Substitutions in a Minibinder for a DUF2171 Domain-Containing Protein

The target was a DUF2171 domain-containing protein.

Target sequence: MTTVNPSDIKEHASVIASDGTQVGKVDHLEGQDSIKLTRSDDENNEHHLIPLSWVSEVNGDQVMLNKTADEVHNQWTTL

Starting minibinder sequence: SMRRERALRYLRFQDRKLEEYEKSGEWDPEKFFAWSKLFLELVEEEGLLDYDPENPESVREVVRRLIERFER

The two are predicted to dock like this:
């Protein structure tokens, strides 16, 4: 069991789902247990929030999640 | 407006999280106030500065007052 230190999560780090899909980039930490992702450049220009508990590992500028891209898109919070 | 709608979605997110913290007893104000940039901006803009940051119920009341202001 690996404990992820929130201080290792860098602004602009790539957020990678368990299936290898990039689902976003880190904007900053939010609340006491969440990550706010940068606004998408797509049609909606939305920020999303994911819980820190979804992070399985941090590798430099990559934040790895324990959920697939489909799970992320179905469960994340849209701002 | 788009900004108003985004602020409301954010504030409703914070209201739900603060409810969770109240129920669980896991309140970490050091992290909350270090990380929650938009909450701090909205509180200052609206002048809602008279609350107890050590009490998640007090912080949640501020969030609820912000929601009321943006819903008008």

All structures and binding effects described here were computed, and only experiments could confirm them.

1. The substitution R to Y at position 6 gave a design that came out ahead of the starting sequence in the prediction. In the binder's first helix, R6 had lain near the target's R39, another positive charge. Y6 instead rested against target H47 and L79 and hydrogen-bonded to target K36. Binder F13 also gained contact with target T77, while binder R9 lost a hydrogen bond to the backbone of target L79. Exchanging charge repulsion for aromatic packing probably explained the gain. This design became the parent sequence.

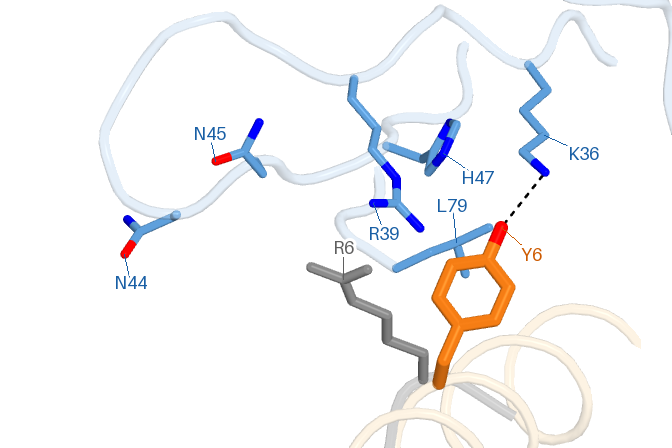
R to Y at binder position 6, with the old side chain in gray, the new one in orange, and target residues including K36, R39, H47 and L79 in blue. Throughout, dashed lines are the polar contacts of just the one model drawn; a bond that most other predictions lack is treated as absent in the text.

2. With W to H at position 27, the design was predicted to bind much more weakly than the parent sequence. W27 lay in a binder loop and only grazed target Q32, yet the histidine variant could not be placed reliably on the target. So slight a contact did not explain the loss, although the large ring may have helped shape the loop. W27 was retained.

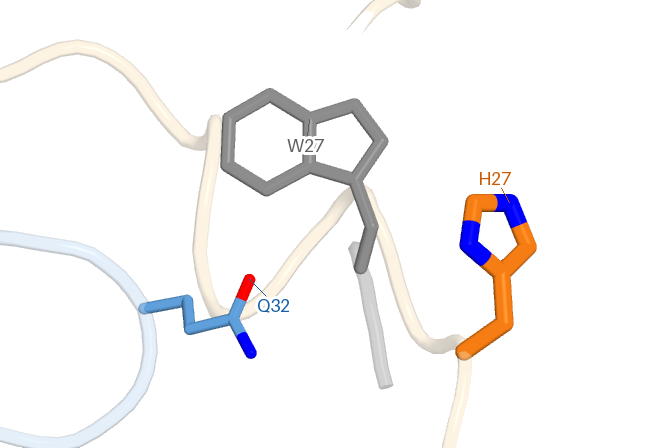
W to H at binder position 27, overlaid on the parent complex beside target Q32.

3. Changing W to H at position 35 put the design far behind in the prediction. From the binder's second helix, W35 had spread across target P6, L29, E30, Q32 and L52. With histidine, no dependable model of the complex emerged. A smaller, more polar ring was probably a poor cover for the nonpolar proline and leucines of this patch, and the substitution was dropped.

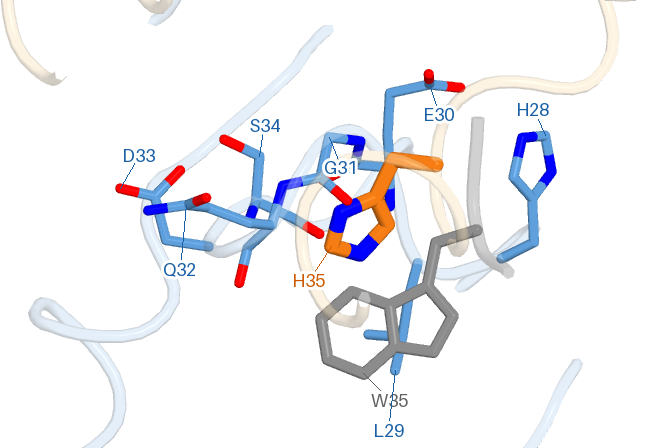
W to H at binder position 35, superimposed on the parent complex, with target H28 through S34.

4. The design carrying K to R at position 17 was expected to be a much weaker binder. K17, in the binder's first helix, had formed a salt bridge with target D33. Arginine preserved the positive charge, but the binding arrangement became uncertain. Charge alone therefore seemed insufficient, perhaps because the broad, flat guanidinium group fitted less well than the compact amine of lysine. The parent sequence kept K17.

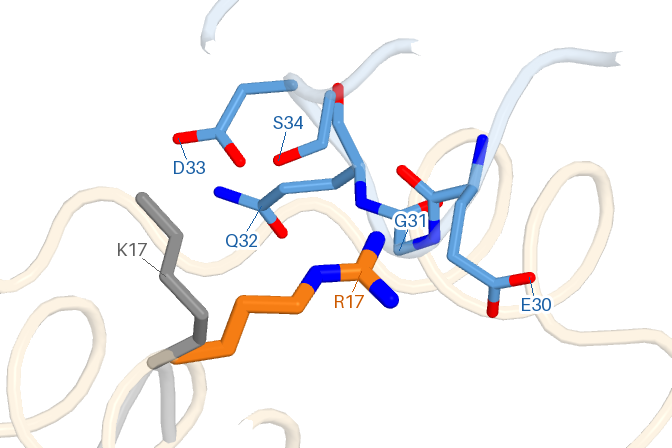
K to R at binder position 17, overlaid on the parent complex near target E30 through S34.

5. Substituting S to R at position 36 led to far weaker predicted binding. Just past the binder's second helix, S36 had hydrogen-bonded to target E30 and to the backbone of target G31. Although arginine can pair with glutamate, this design had no well-defined position on the target. The site probably suited a small hydroxyl close to the target backbone and left little room for a long side chain. S36 stayed.

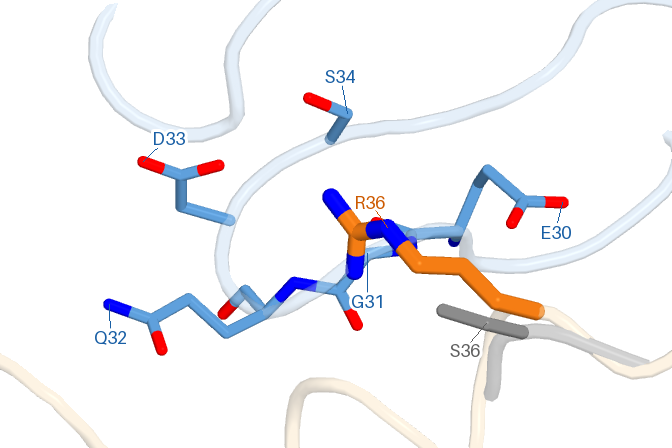
S to R at binder position 36, superimposed on the parent complex, with target E30 through S34.

6. The substitution F to L at position 32 came out far behind in the prediction. In the binder's second helix, leucine lay against target G31 as phenylalanine had, but the surroundings shifted. Binder Y21 gained a hydrogen bond to the backbone of target Q32, and binder F33 met target P6 and L29. Meanwhile, binder Y10 lost its packing with target L79, binder Q14 its hydrogen bond to target E30, and binder K31 its packing with target Q32. Glycine leaves the backbone exposed, and a flat ring lying on it may have aligned the wider interface better. F32 was retained.

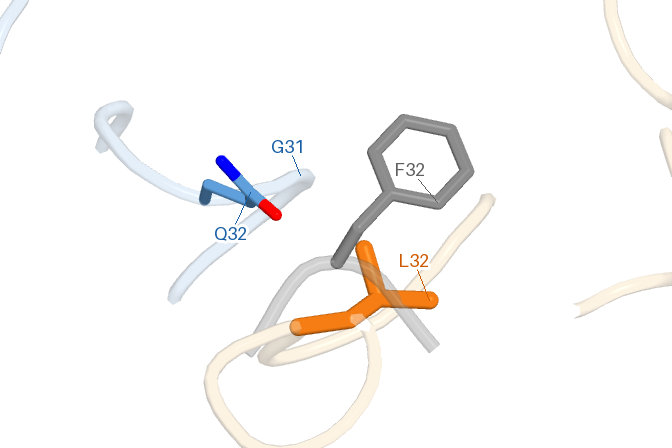
F to L at binder position 32, with target G31 and Q32.

7. With Y to W at position 10, the design was expected to be a far weaker binder. Y10, in the binder's first helix, had hydrogen-bonded to target E30 and packed against both E30 and L79. Tryptophan kept the E30 contacts but lost L79, and binder Q14 and S36 no longer hydrogen-bonded to E30. Binder W35 gained contact with target G31, and binder E20 was no longer close to the similarly charged target D33, but these changes did not compensate. The larger ring probably disturbed the hydrogen bonding around E30, and it was not carried forward.

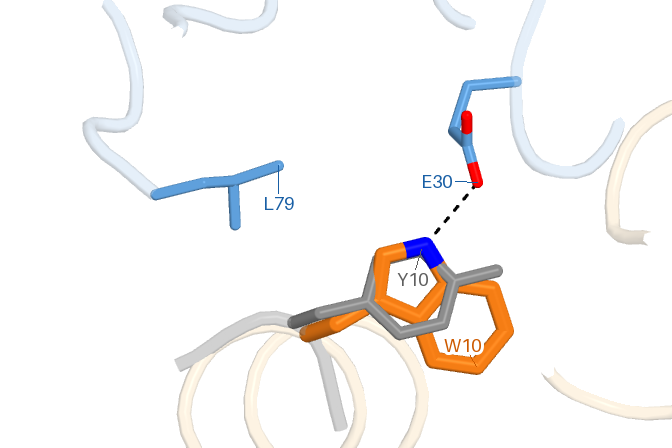
Y to W at binder position 10, with target E30 and L79.

8. A design with F to D at position 32 was predicted to bind much more weakly. The binder's ring had covered target G31, whereas aspartate yielded no reliable complex. Together with the leucine result, this suggested that the site needed a broad aromatic face, which neither a branched hydrocarbon nor a short acid supplied. The parent sequence was unchanged.

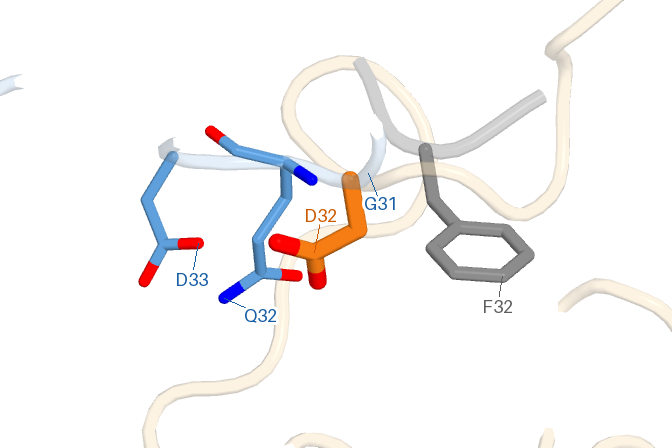
F to D at binder position 32, overlaid on the parent complex, with target G31, Q32 and D33.

9. With R to K at position 9, the design was predicted to bind more tightly than the parent sequence. Lysine, in the binder's first helix, leaned on target L79 just as arginine had. Elsewhere, binder D28 picked up packing against target Q32, and binder Y6 lost its hydrogen bond to target K36. These small shifts did not clearly explain the gain, but they suggested that the K36 bond was dispensable. This design, carrying Y6 and K9, became the parent sequence.

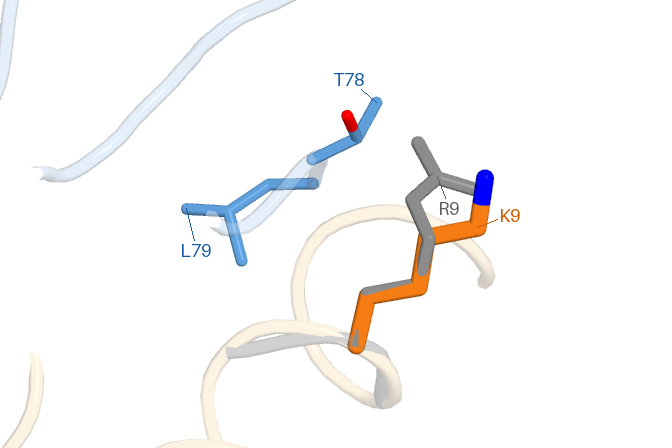
R to K at binder position 9, with target T78 and L79.

10. The reversal Y to R at position 6 left the design far behind the new parent sequence in the prediction. Binder Y6 had rested on target H47 and L79, whereas arginine only brushed target N45. Binder Y10 also lost contact with target L79, and binder F13 with target T77. The tyrosine thus appeared to help seat this stretch of helix against the end of the target chain, and it was kept.

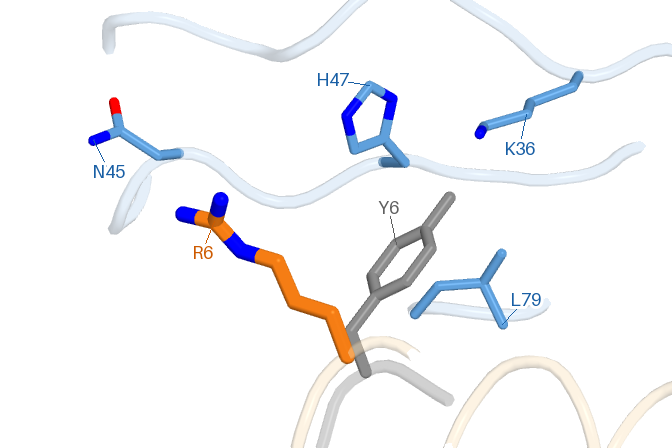
Y to R at binder position 6, with target K36, N45, H47 and L79.

11. Changing Y to I at position 10 produced what was expected to be a much weaker binder. Binder Y10 had linked target E30 and L79, and with isoleucine the complex could not be modelled with confidence. Isoleucine is shorter and has no side-chain hydrogen-bond donor. Since tryptophan had also fared poorly despite bonding to E30, the site probably required the shape of tyrosine as well as its hydroxyl. Y10 remained.

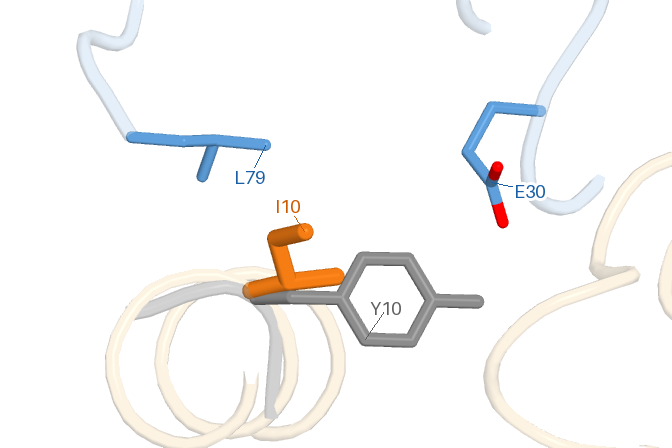
Y to I at binder position 10, superimposed on the parent complex, with target E30 and L79.

12. The design with W to R at position 27 was predicted to bind far more weakly. Binder W27 had made only glancing contact with target Q32, but arginine left the binder's placement unresolved. As with histidine, direct contacts offered no explanation. One possibility was that tryptophan supported its neighbours E26 and D28, whose backbones hydrogen-bonded to target Q32. The substitution was discarded.

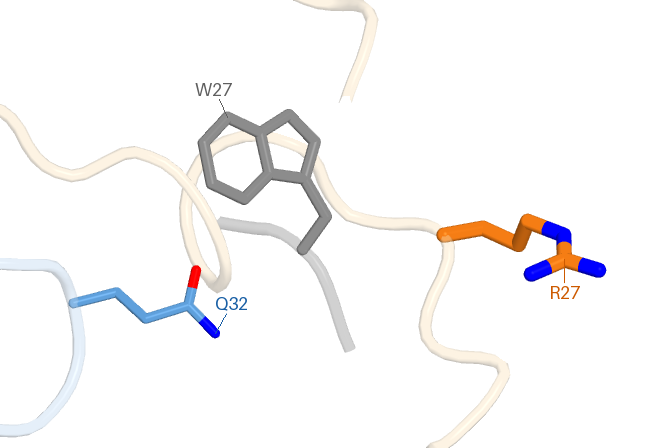
W to R at binder position 27, overlaid on the parent complex beside target Q32.

13. The substitution Y to M at position 6 came out far behind in the prediction. The binder's tyrosine had packed against target H47 and L79, while methionine gave no trustworthy bound structure. Methionine is uncharged, so merely avoiding repulsion from target R39 did not seem to be enough. A rigid ring probably offered packing that the flexible methionine and arginine could not. Y6 was retained.

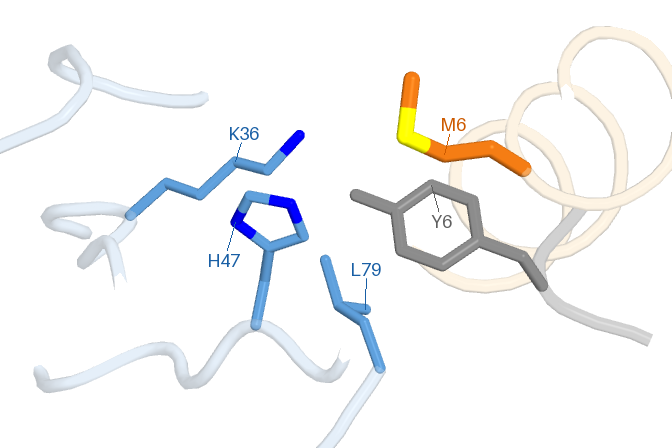
Y to M at binder position 6, with target K36, H47 and L79.

14. With W to D at position 35, the design was expected to be a far weaker binder. The ring that had covered target P6, L29 and L52 was gone, and no convincing binding arrangement was found. Aspartate offered little nonpolar surface and would have brought a negative charge near target E30, both plausible penalties. The parent sequence kept W35.

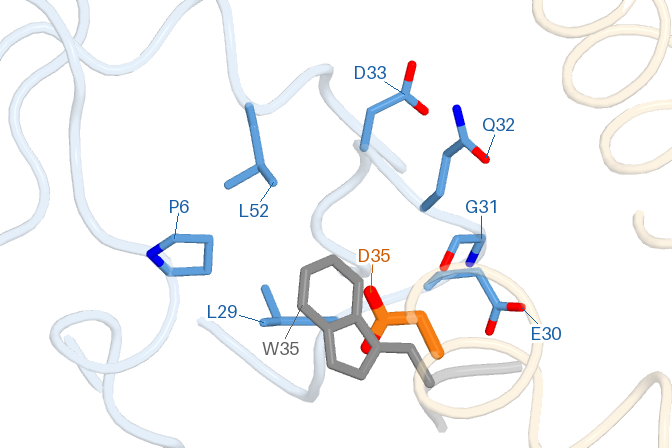
W to D at binder position 35, overlaid on the parent complex, with target residues including P6, L29, E30, Q32 and L52.

15. A design carrying Q to K at position 14 was predicted to bind much more weakly. Q14, in the binder's first helix, had hydrogen-bonded to target E30. Lysine could in principle have formed a salt bridge there, but the modelled complex was too uncertain to assign contacts. The neutral amide may have fitted better alongside binder Y10 and S36, which shared the same glutamate. Q14 stayed.

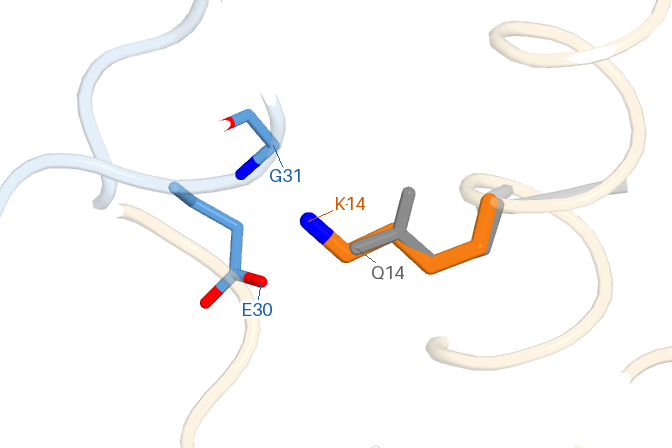
Q to K at binder position 14, superimposed on the parent complex, with target E30 and G31.

16. The substitution W to H at position 27, now made in the parent sequence containing K9, again fell far behind in the prediction. Binder W27 still only skimmed target Q32, and histidine again left the binder without a reliable placement. The repeat was consistent with a structural role for tryptophan, though the contacts did not establish one. W27 was kept.

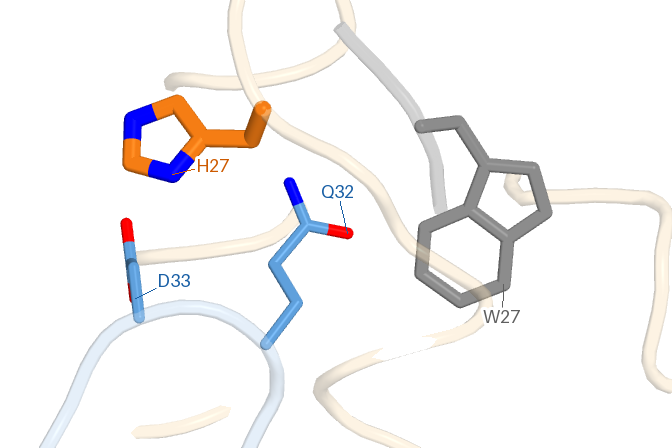
W to H at binder position 27, superimposed on the parent complex, with target Q32.

17. Changing W to I at position 35 gave a design expected to be a much weaker binder. Binder W35 had spanned target P6, L29, E30, Q32 and L52, whereas isoleucine produced no dependable complex. Nonpolar character alone was apparently insufficient. Histidine, aspartate and isoleucine are all smaller than tryptophan, which pointed to the breadth of its ring as the important feature. The substitution was not adopted.

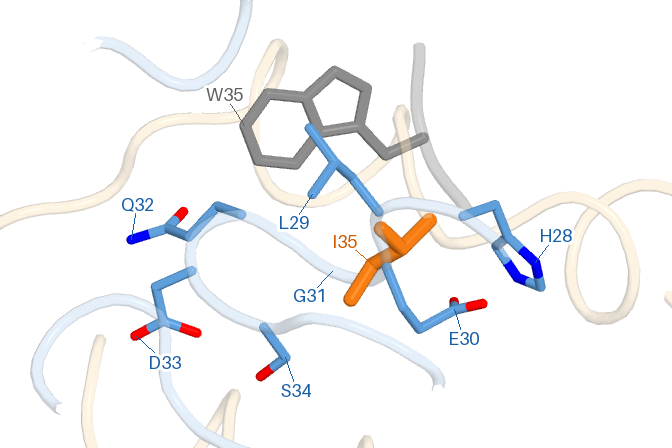
W to I at binder position 35, overlaid on the parent complex, with target H28 through S34.

The best design overall was design 9, which combined R to Y at position 6 with R to K at position 9. It was predicted to bind far more tightly than the starting sequence, and its interface was modelled with confidence.

Final sequence: SMRREYALKYLRFQDRKLEEYEKSGEWDPEKFFAWSKLFLELVEEEGLLDYDPENPESVREVVRRLIERFER

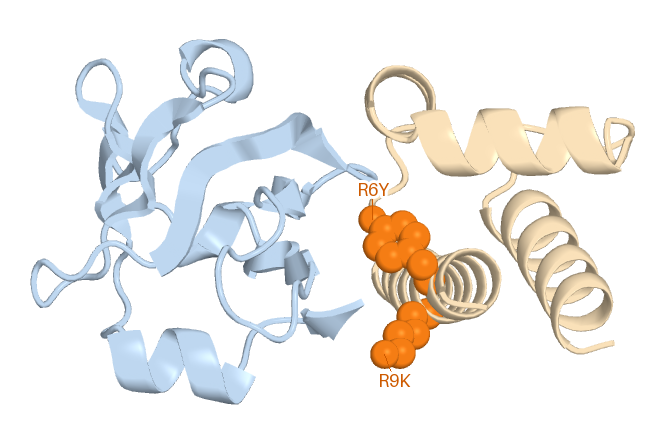
The whole final complex, with the target in pale blue, the binder in pale orange, and the substituted binder side chains Y6 and K9 as orange spheres.

Against this target, the predictions favored aromatic packing on either side of a polar centre. On one side, the binder's first helix met the target's strands, with Y6 on target H47 and L79, K9 and Y10 on target L79, and F13 on target L49 and T77. Tyrosine was preferred to arginine or methionine at position 6, and lysine to arginine at position 9. On the other side, the binder did best with the flat ring of F32 over target G31 and the broad ring of W35 over target P6, L29 and L52.

At the centre, the predictions favored neutral hydrogen-bond donors around target E30, supplied by binder Y10, Q14 and S36, and a lysine at position 17 opposite target D33. Binder Y21, E26, D28 and K31 also contacted target Q32, although, like F13, they were never varied. The changes to avoid, by these predictions, were removing the aromatic rings or altering their size, placing long positive side chains at positions 14 or 36, and exchanging K17 for arginine. Tryptophan was also favored at binder position 27, even though it made almost no contact with the target.